# Shaping a minibinder for a DUF1499 protein

The target is a DUF1499 domain-containing protein from a Gammaproteobacteria bacterium. Its site consists mostly of loops, with some strand and helix at the edges. The binder has 63 residues and approaches it with two helices and the loop between them.

Target sequence: MAQSNSFAKTPQLKACPDSPNCVSSMASGSHAIEPFQLIIDPEEGWQKIISTLSGMERIRIIRSDNETVHAEATSLIFRFVDDIDLVLNEEKKRIDIRSASRTGYSDFGVNRQRIEKLRALLRLAKIVQ

Starting binder: ETLSEREKRMPPVFVPLALKQVRKLGKTDPTFDVDAGLDEIEEMIDAFEESVKALEAEEAAAQ

The predicted pose of the binder on its target:
């Protein structure tokens, strides 16, 4: 079995633009949000996080694999699409996060709120800290 | 006016536009759930208020 360049393509989160409609665990300042810290087996936790995310209102999983998830959240009124990206680091039991609007300037704090709602659900289920 | 002060003023402009769109969709799209649209507006207001609280707490801590 040949190792392909897909193994060499370590998943990375895109940087946030200057606009206040992006949060990322890899960013600093006003864009910063805490990563998720798993408190259970990473493989089990990853599957539970994907399941939890997919159950949230108006969220659709676009792509997922063992290390990454890309999902879309679509607003009801204006049909804005927000991109949600998660990247698992199994060794560190850490999940890095980016949630960002595709259009507009301000999201009124919605991207941060969405991630914190997800965190709250996962904390309640004892999956993350 | 700082950037954060400008952001604090944006929801009074956006909420009327969102309400207008909900009314329009309720009249023109038989599949649109007006109550869900109103809930989305409330969620946006809540998210914004949380953002303002966080900014105000940061400003107070910087004294």
């Amino acid at each position: 079995m040949a190792q392909s360049n897909s193994f060499a393509k370590t998943p990375q989160l895109k940087a946030c633009p200057d606009s206040p409609n992006c949060v990322s665990s890899m960013a600093s300042g006003s864009h910063a949000i805490e990563p998720f810290q798993l408190i259970i087996d990473p493989e089990e936790g990853w599957q539970k996080i994907i399941s939890t995310l997919s159950g949230m209102e108006r969220i659709r999983i676009i792509r997922s694999d063992n290390e990454t998830v890309h999902a879309e959240a679509t607003s009801l009124i204006f049909r804005f699409v927000d991109d949600i990206d998660l990247v698992l680091n199994e060794e560190k039991k850490r999940i890095d996060i980016r949630s960002a609007s595709r259009t507009g300037y301000s999201d009124f704090g919605v991207n941060r709120q969405r991630i914190e709602k997800l965190r709250a659900l996962l904390r309640l289920a004892k999956i993350v800290q | 006016e700082t950037l954060s002060e400008r952001e604090k003023r944006m929801p009074p402009v956006f909420v009327p536009l969102a309400l207008k769109q909900v009314r329009k969709l309720g009249k023109t799209d038989p599949t649109f759930d007006v109550d869900a649209g109103l809930d989305e507006i409330e969620e946006m207001i809540d998210a914004f208020e949380e953002s303002v609280k966080a900014l105000e707490a940061e400003e107070a801590a910087a004294q």

All structures and outcomes here come from a structural model and are plausible but untested predictions. Each variant is built on the best design so far and compared with it. Changes always refer to the binder.

## The face of the first helix

What does A18M do in the binder's first helix? The modelled interface improves. Ala18 only grazes the target's Ile77 and Phe78, while methionine rests against both, probably because its longer, flexible side chain fills space beside these hydrophobic residues. The binder's Met44 also gains contact with the target's Phe108. A18M is carried forward.

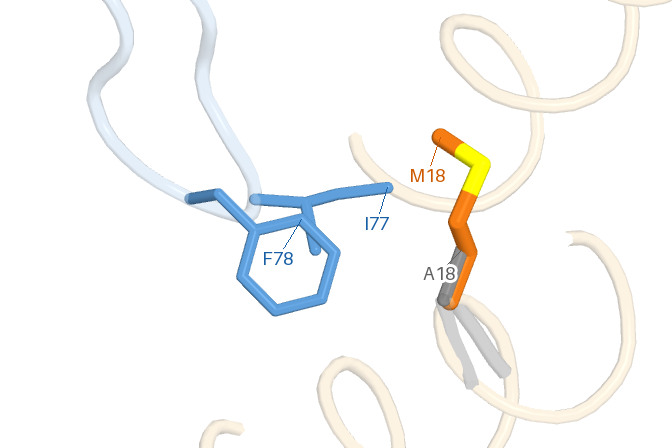
A18M beside the target's Ile77 and Phe78, with the old side chain gray, the new one orange and target residues blue. Dashes in these pictures mark polar contacts in a single prediction; the text follows the consensus of the predictions, so the two can differ.

What follows when L3E and P11H are made together near the start of that helix? Predicted affinity rises. Neither old residue holds a steady contact in the preceding design, whereas Glu3 meets the target's Pro20 and His11 lies against its Phe108. The binder's Arg6 and Glu58 also reach the target's Tyr105 and Gly29, respectively, and its Glu7 hydrogen-bonds to the target's Ser106. The credit cannot be divided, and both changes are kept.

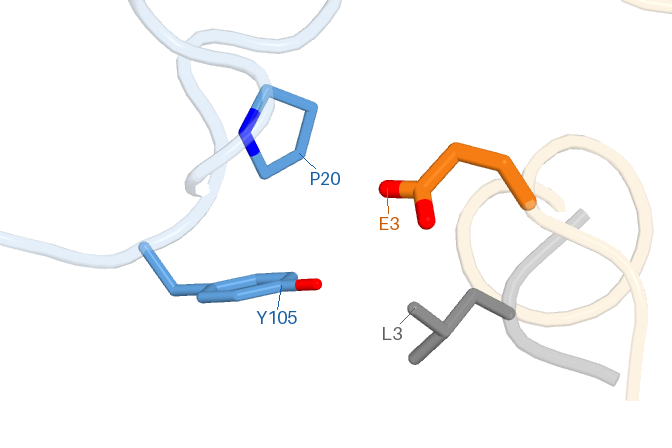
L3E with the target's Pro20 and Tyr105.

## The connecting loop and the flanking helices

How does A36E fare in the second helix? Predicted affinity is about the same, so Ala36 stays. Alanine skims the target's Leu76, while glutamate sits near the target's Glu57. Like charges repel, but this apparently peripheral spot seems to tolerate them.

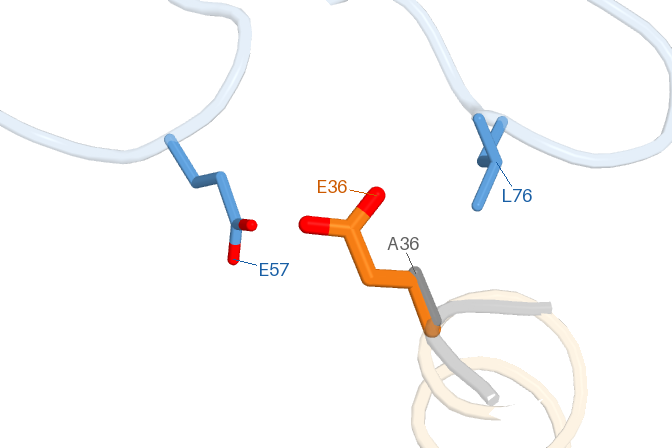
A36E near the target's Glu57 and Leu76.

What is the effect of F32Y, which adds a hydroxyl in the binder's loop? The modelled interface deteriorates sharply, and Phe32 is retained. Both rings touch the target's Leu76, and tyrosine adds a hydrogen bond to its backbone.

Other contacts shift, however. The binder's Glu40 loses its contact with the target's Leu76 and its hydrogen bond to the Ile77 backbone, and the binder's Phe14 leaves the target's Phe78. New hydrogen bonds from the binder's Gln21 and Glu40 do not rescue the design. Accommodating the hydroxyl may disturb a close fit.

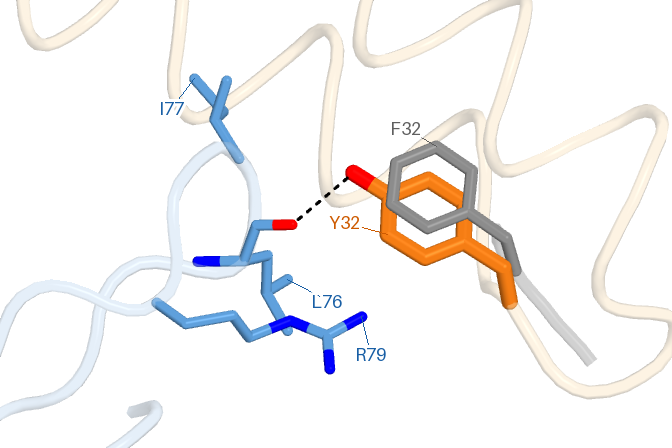
F32Y with the target's Leu76, Ile77 and Arg79.

What happens with A47H, farther along the second helix? This variant is expected to be a much weaker binder and is dropped. Ala47 nestles against the target's Gly109, Val110 and Gln113, but histidine keeps only Gln113. The binder also loses a backbone hydrogen bond from its Glu43 to the target's Gln113, and the contact of its Met44 with the target's Val110. The ring probably holds the helix away from the surface.

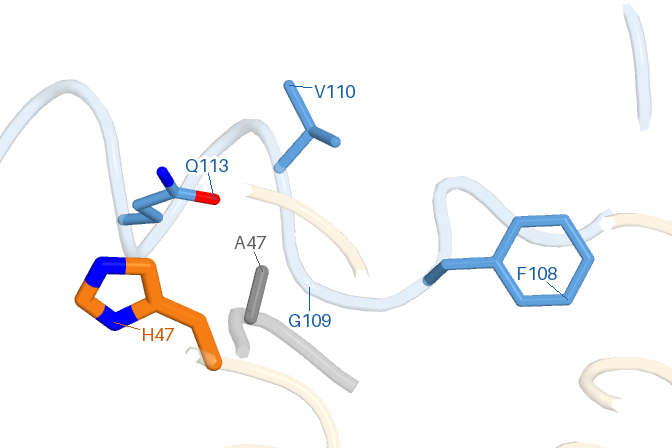
A47H with the target's Phe108, Gly109, Val110 and Gln113.

And L17F, in the first helix? It brings a large predicted loss, so Leu17 remains. Leucine only brushes the target's Phe78, and phenylalanine engages it more fully. Yet the binder's Phe14 loses that same partner, and its Met44 loses the target's Val110. The new ring may gain its contact by unsettling the wider fit.

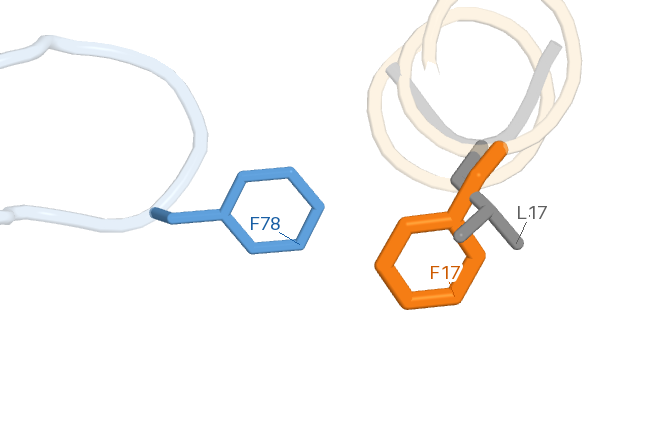
L17F beside the target's Phe78.

How does R6K, a swap of positive side chains in the first helix, compare? Predicted affinity hardly moves, and Arg6 stays. Arginine lies against the target's Tyr105, while lysine scarcely reaches it, suggesting that this contact contributes little.

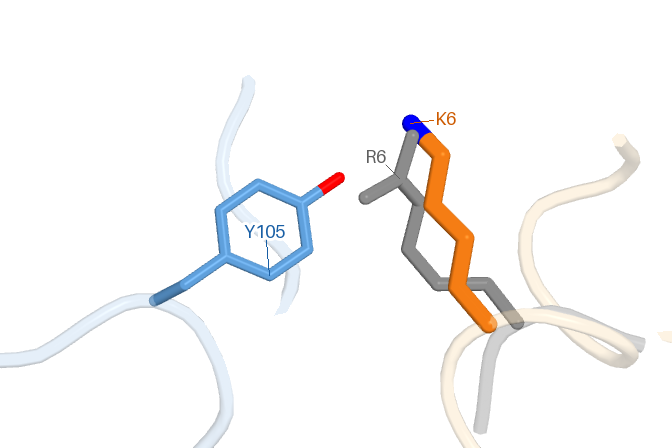
R6K beside the target's Tyr105.

What comes of pairing E7Q in the first helix with E40Y in the second? The result is a large predicted loss, and neither is kept. Beforehand, Glu7 hydrogen-bonds to the target's Ser106. Glu40 forms a salt bridge with the target's Arg58, touches its Ser75, Leu76 and Ile77, and hydrogen-bonds to the backbone of the last two.

The variant cannot be placed reliably, so its contacts are unknown. Tyrosine lacks the carboxylate behind Glu40's polar network, which makes E40Y a plausible cause, but the two changes are not separated.

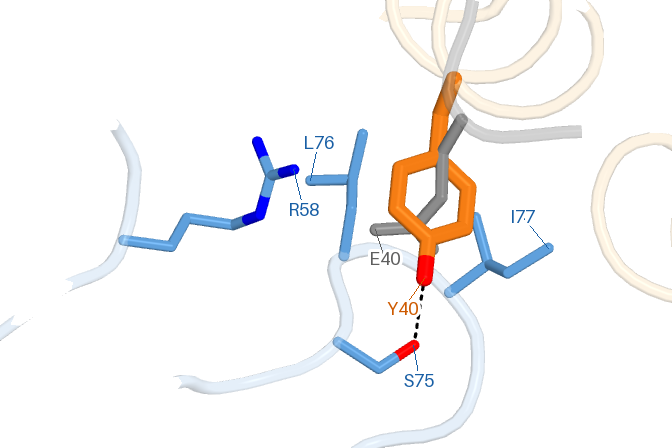
E40Y with the target's Arg58, Ser75, Leu76 and Ile77.

What does F32I do in the loop? Predicted affinity falls steeply, and the change is discarded. Phe32 leans on the target's Leu76, but with isoleucine the binder's placement is uncertain. Taken with the tyrosine variant, this suggests that the position needs a flat, wholly nonpolar ring, and that hydrophobicity alone is not enough.

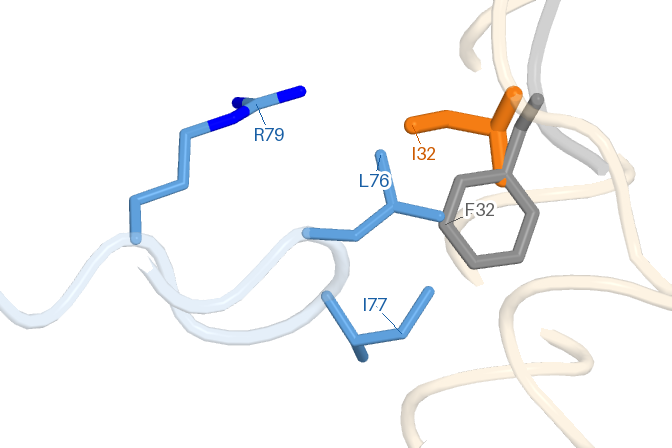
F32I with the target's Leu76, Ile77 and Arg79.

How do Q21Y and A47Q, one in each helix, fare together? The modelled interface deteriorates badly, and both are dropped. Gln21 originally touches the target's Ile77 and Phe78, and Ala47 its Gly109, Val110 and Gln113. No dependable arrangement emerges for the variant. Crowding at position 47 would agree with the histidine result, though Tyr21 may contribute too.

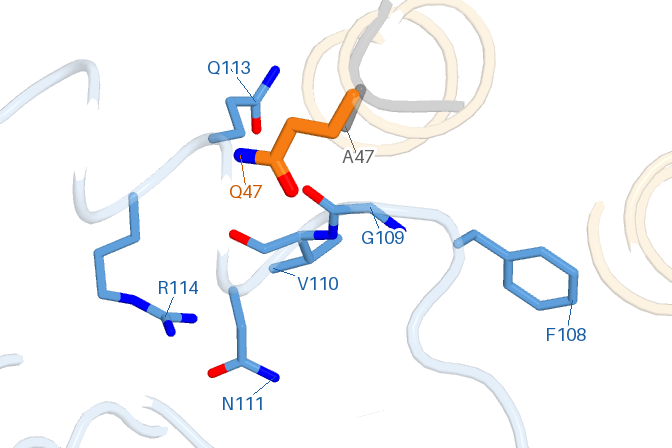
A47Q near the target's Gly109, Val110 and Gln113, with the variant laid onto the earlier design's pose.

## Along the two helices

What does S51D bring to the second helix? There is no clear predicted gain or loss, so Ser51 stays. Serine grazes the target's Phe108 and Gly109. Aspartate contacts both more closely but also approaches the target's negatively charged Asp107, and the two effects may cancel.

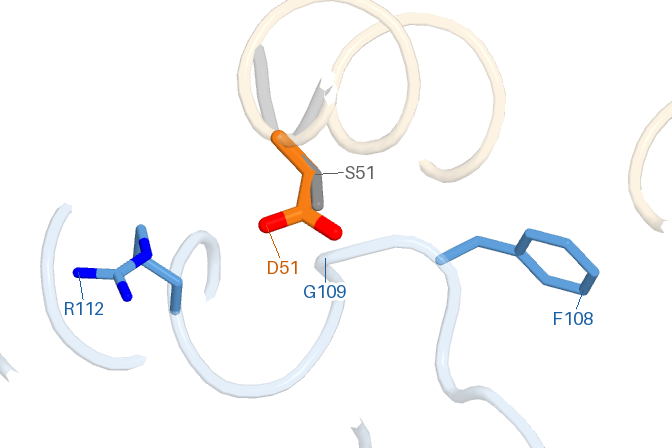
S51D with the target's Phe108, Gly109 and Arg112.

What is the outcome of P12A in the first helix? The variant is expected to be a stronger binder, and it becomes the best design so far. The contacts do not explain this. Neither residue steadily touches the target, and the binder's Glu3 and Glu58 lose their contacts with the target's Pro20 and Gly29. Alanine restores the backbone NH that proline lacks, so it may steady the helix.

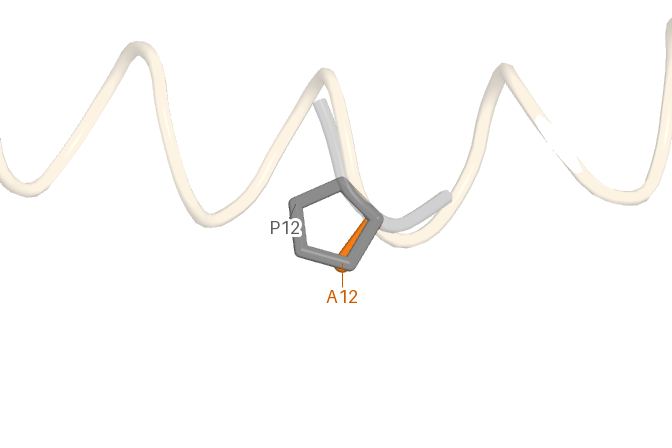
P12A, with no target residue close enough to be drawn.

How does E58K, a charge reversal near the end of the second helix, turn out? Predicted affinity is essentially unchanged, and Glu58 remains. Glutamate skims the target's Gly29 and Ser30, and lysine only Ser30, so charge probably matters little at this edge. The binder's Phe14 loses contact with the target's Phe80 at no evident cost.

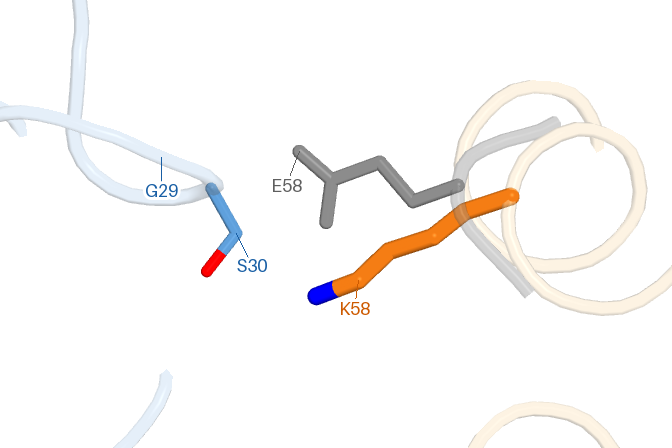
E58K near the target's Gly29 and Ser30.

What about P16I in the first helix with S51A in the second? The modelled interface holds level, and neither is adopted. Position 16 has no steady target contact with either residue, and alanine at 51 brushes the target's Phe108 and Gly109 as serine does. Removing a helical proline evidently does not guarantee a predicted gain.

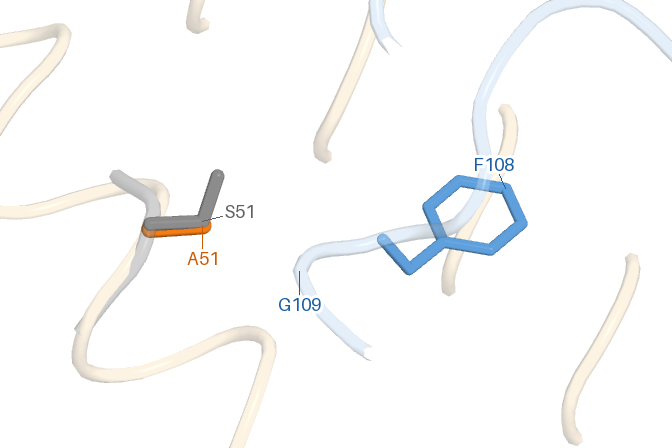
S51A beside the target's Phe108 and Gly109.

What happens with A47N in the second helix? Predicted affinity falls, so Ala47 is retained. Asparagine keeps alanine's contacts with the target's Gly109 and Gln113 but loses Val110. As with histidine, the binder's Glu43 and Met44 lose their links to the target's Gln113 and Val110. The milder penalty fits a smaller side chain intruding into a space suited to alanine.

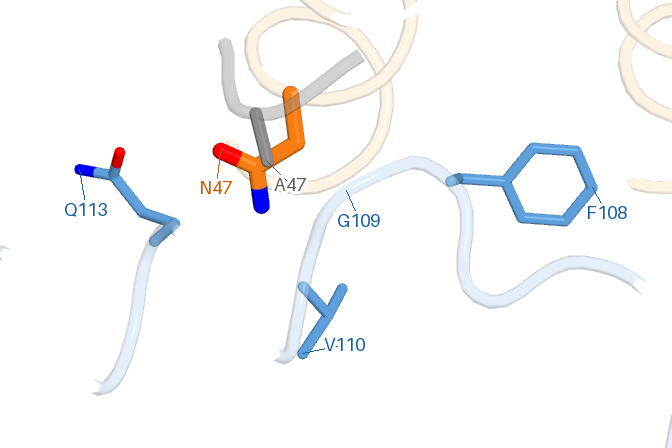
A47N with the target's Phe108, Gly109, Val110 and Gln113.

How does G37Y, early in the second helix, compare? This variant is expected to be a far weaker binder and is set aside. Gly37 lightly touches the target's Leu76 and Ile77, while the tyrosine variant has no reliable placement. Glycine's lack of a side chain may be what lets the helix come so close.

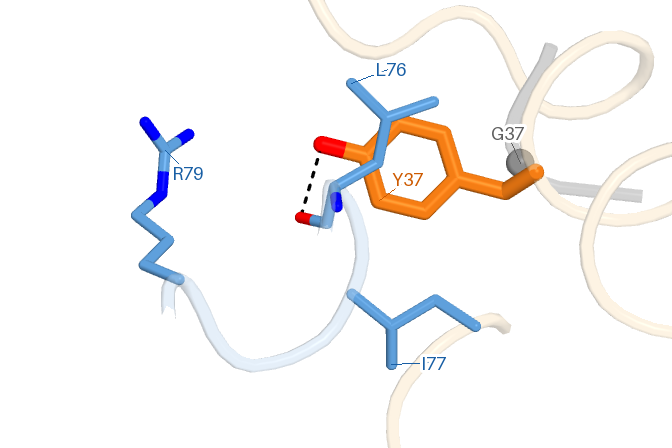
G37Y with the target's Leu76, Ile77 and Arg79.

## Beside the target's Phe108

What results from F14M in the first helix together with S51A? Predicted affinity stays about level, and the pair is not kept. Phe14 sits among the target's Phe78, Phe80 and Phe108, whereas methionine touches only Phe108. Position 51 still just grazes the target's Phe108 and Gly109.

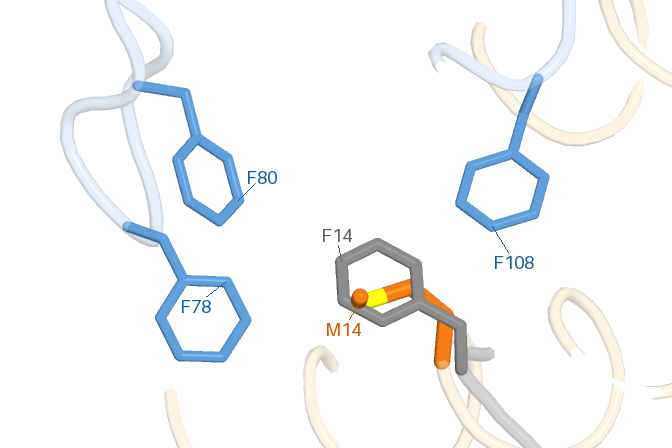
F14M with the target's Phe78, Phe80 and Phe108.

And F14M alone? The modelled interface is about as good as before, so Phe14 stays. Methionine again keeps only the target's Phe108, which suggests that a sizeable hydrophobic side chain suffices here. Losing the contact with the target's Phe78 is therefore unlikely, by itself, to explain the F32Y and L17F outcomes.

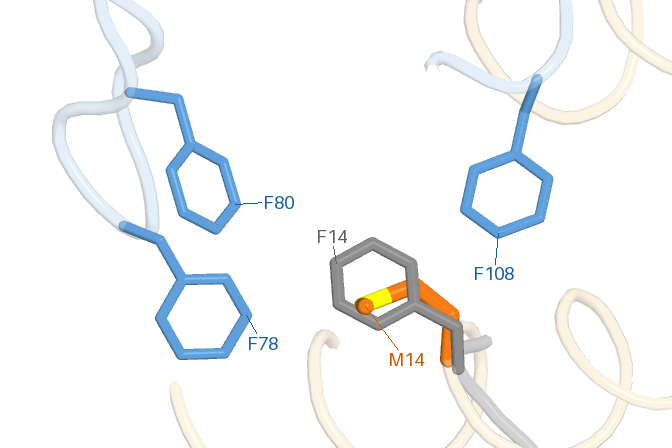
F14M as a single change, with the target's Phe78, Phe80 and Phe108.

What does S51A do alone? Predicted affinity shows no real difference, and Ser51 remains. Both side chains make only glancing contact with the target's Phe108 and Gly109, so the hydroxyl appears dispensable.

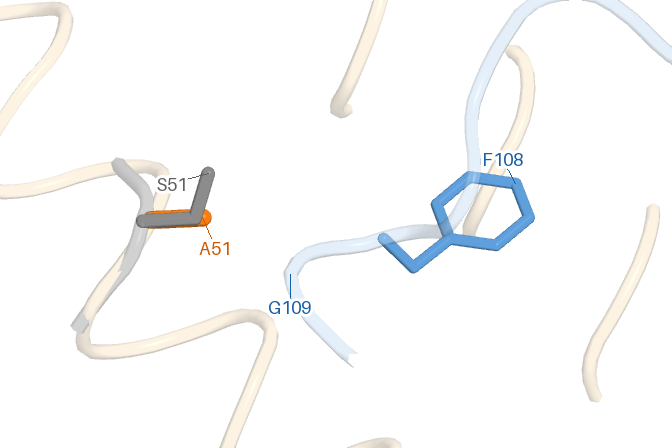
S51A as a single change, with the target's Phe108 and Gly109.

## The whole interface

The best design overall carries L3E, P11H, P12A and A18M. It has a confidently modelled interface and is expected to be a much stronger binder than the starting design.

Final binder: ETESEREKRMHAVFVPLMLKQVRKLGKTDPTFDVDAGLDEIEEMIDAFEESVKALEAEEAAAQ

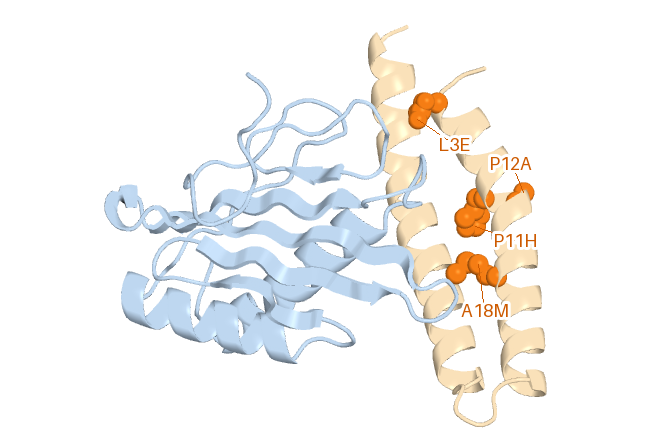
The final complex, with the target pale blue, the binder pale orange and side chains that differ from the start as orange spheres.

The predictions favor a binder that covers two patches of the target. Around Leu76, Ile77 and Phe78, they favor methionine at binder position 18 and phenylalanine at 32, supported by the binder's Gln21, Val22 and Ile41. The binder's Glu40 supplies a carboxylate for the target's Arg58 and nearby backbone, though its contribution is not isolated.

The target's Phe108 is surrounded by the binder's Met10, His11, Met44 and Phe48, the last also forming a backbone hydrogen bond with it. Binder position 14 joins them and accepts phenylalanine or methionine. Toward the rim, the binder's Glu3 and Glu7 hydrogen-bond to the target's Tyr105 and Ser106. Away from the target, alanine is preferred to proline at 12.

The predictions also favor small residues where the second helix comes close, with glycine at 37 and alanine at 47. They argue against added bulk there, phenylalanine at 17, and tyrosine or isoleucine at 32. Binder positions 6, 16, 36, 51 and 58 tolerate the changes tried, with no clear predicted gain.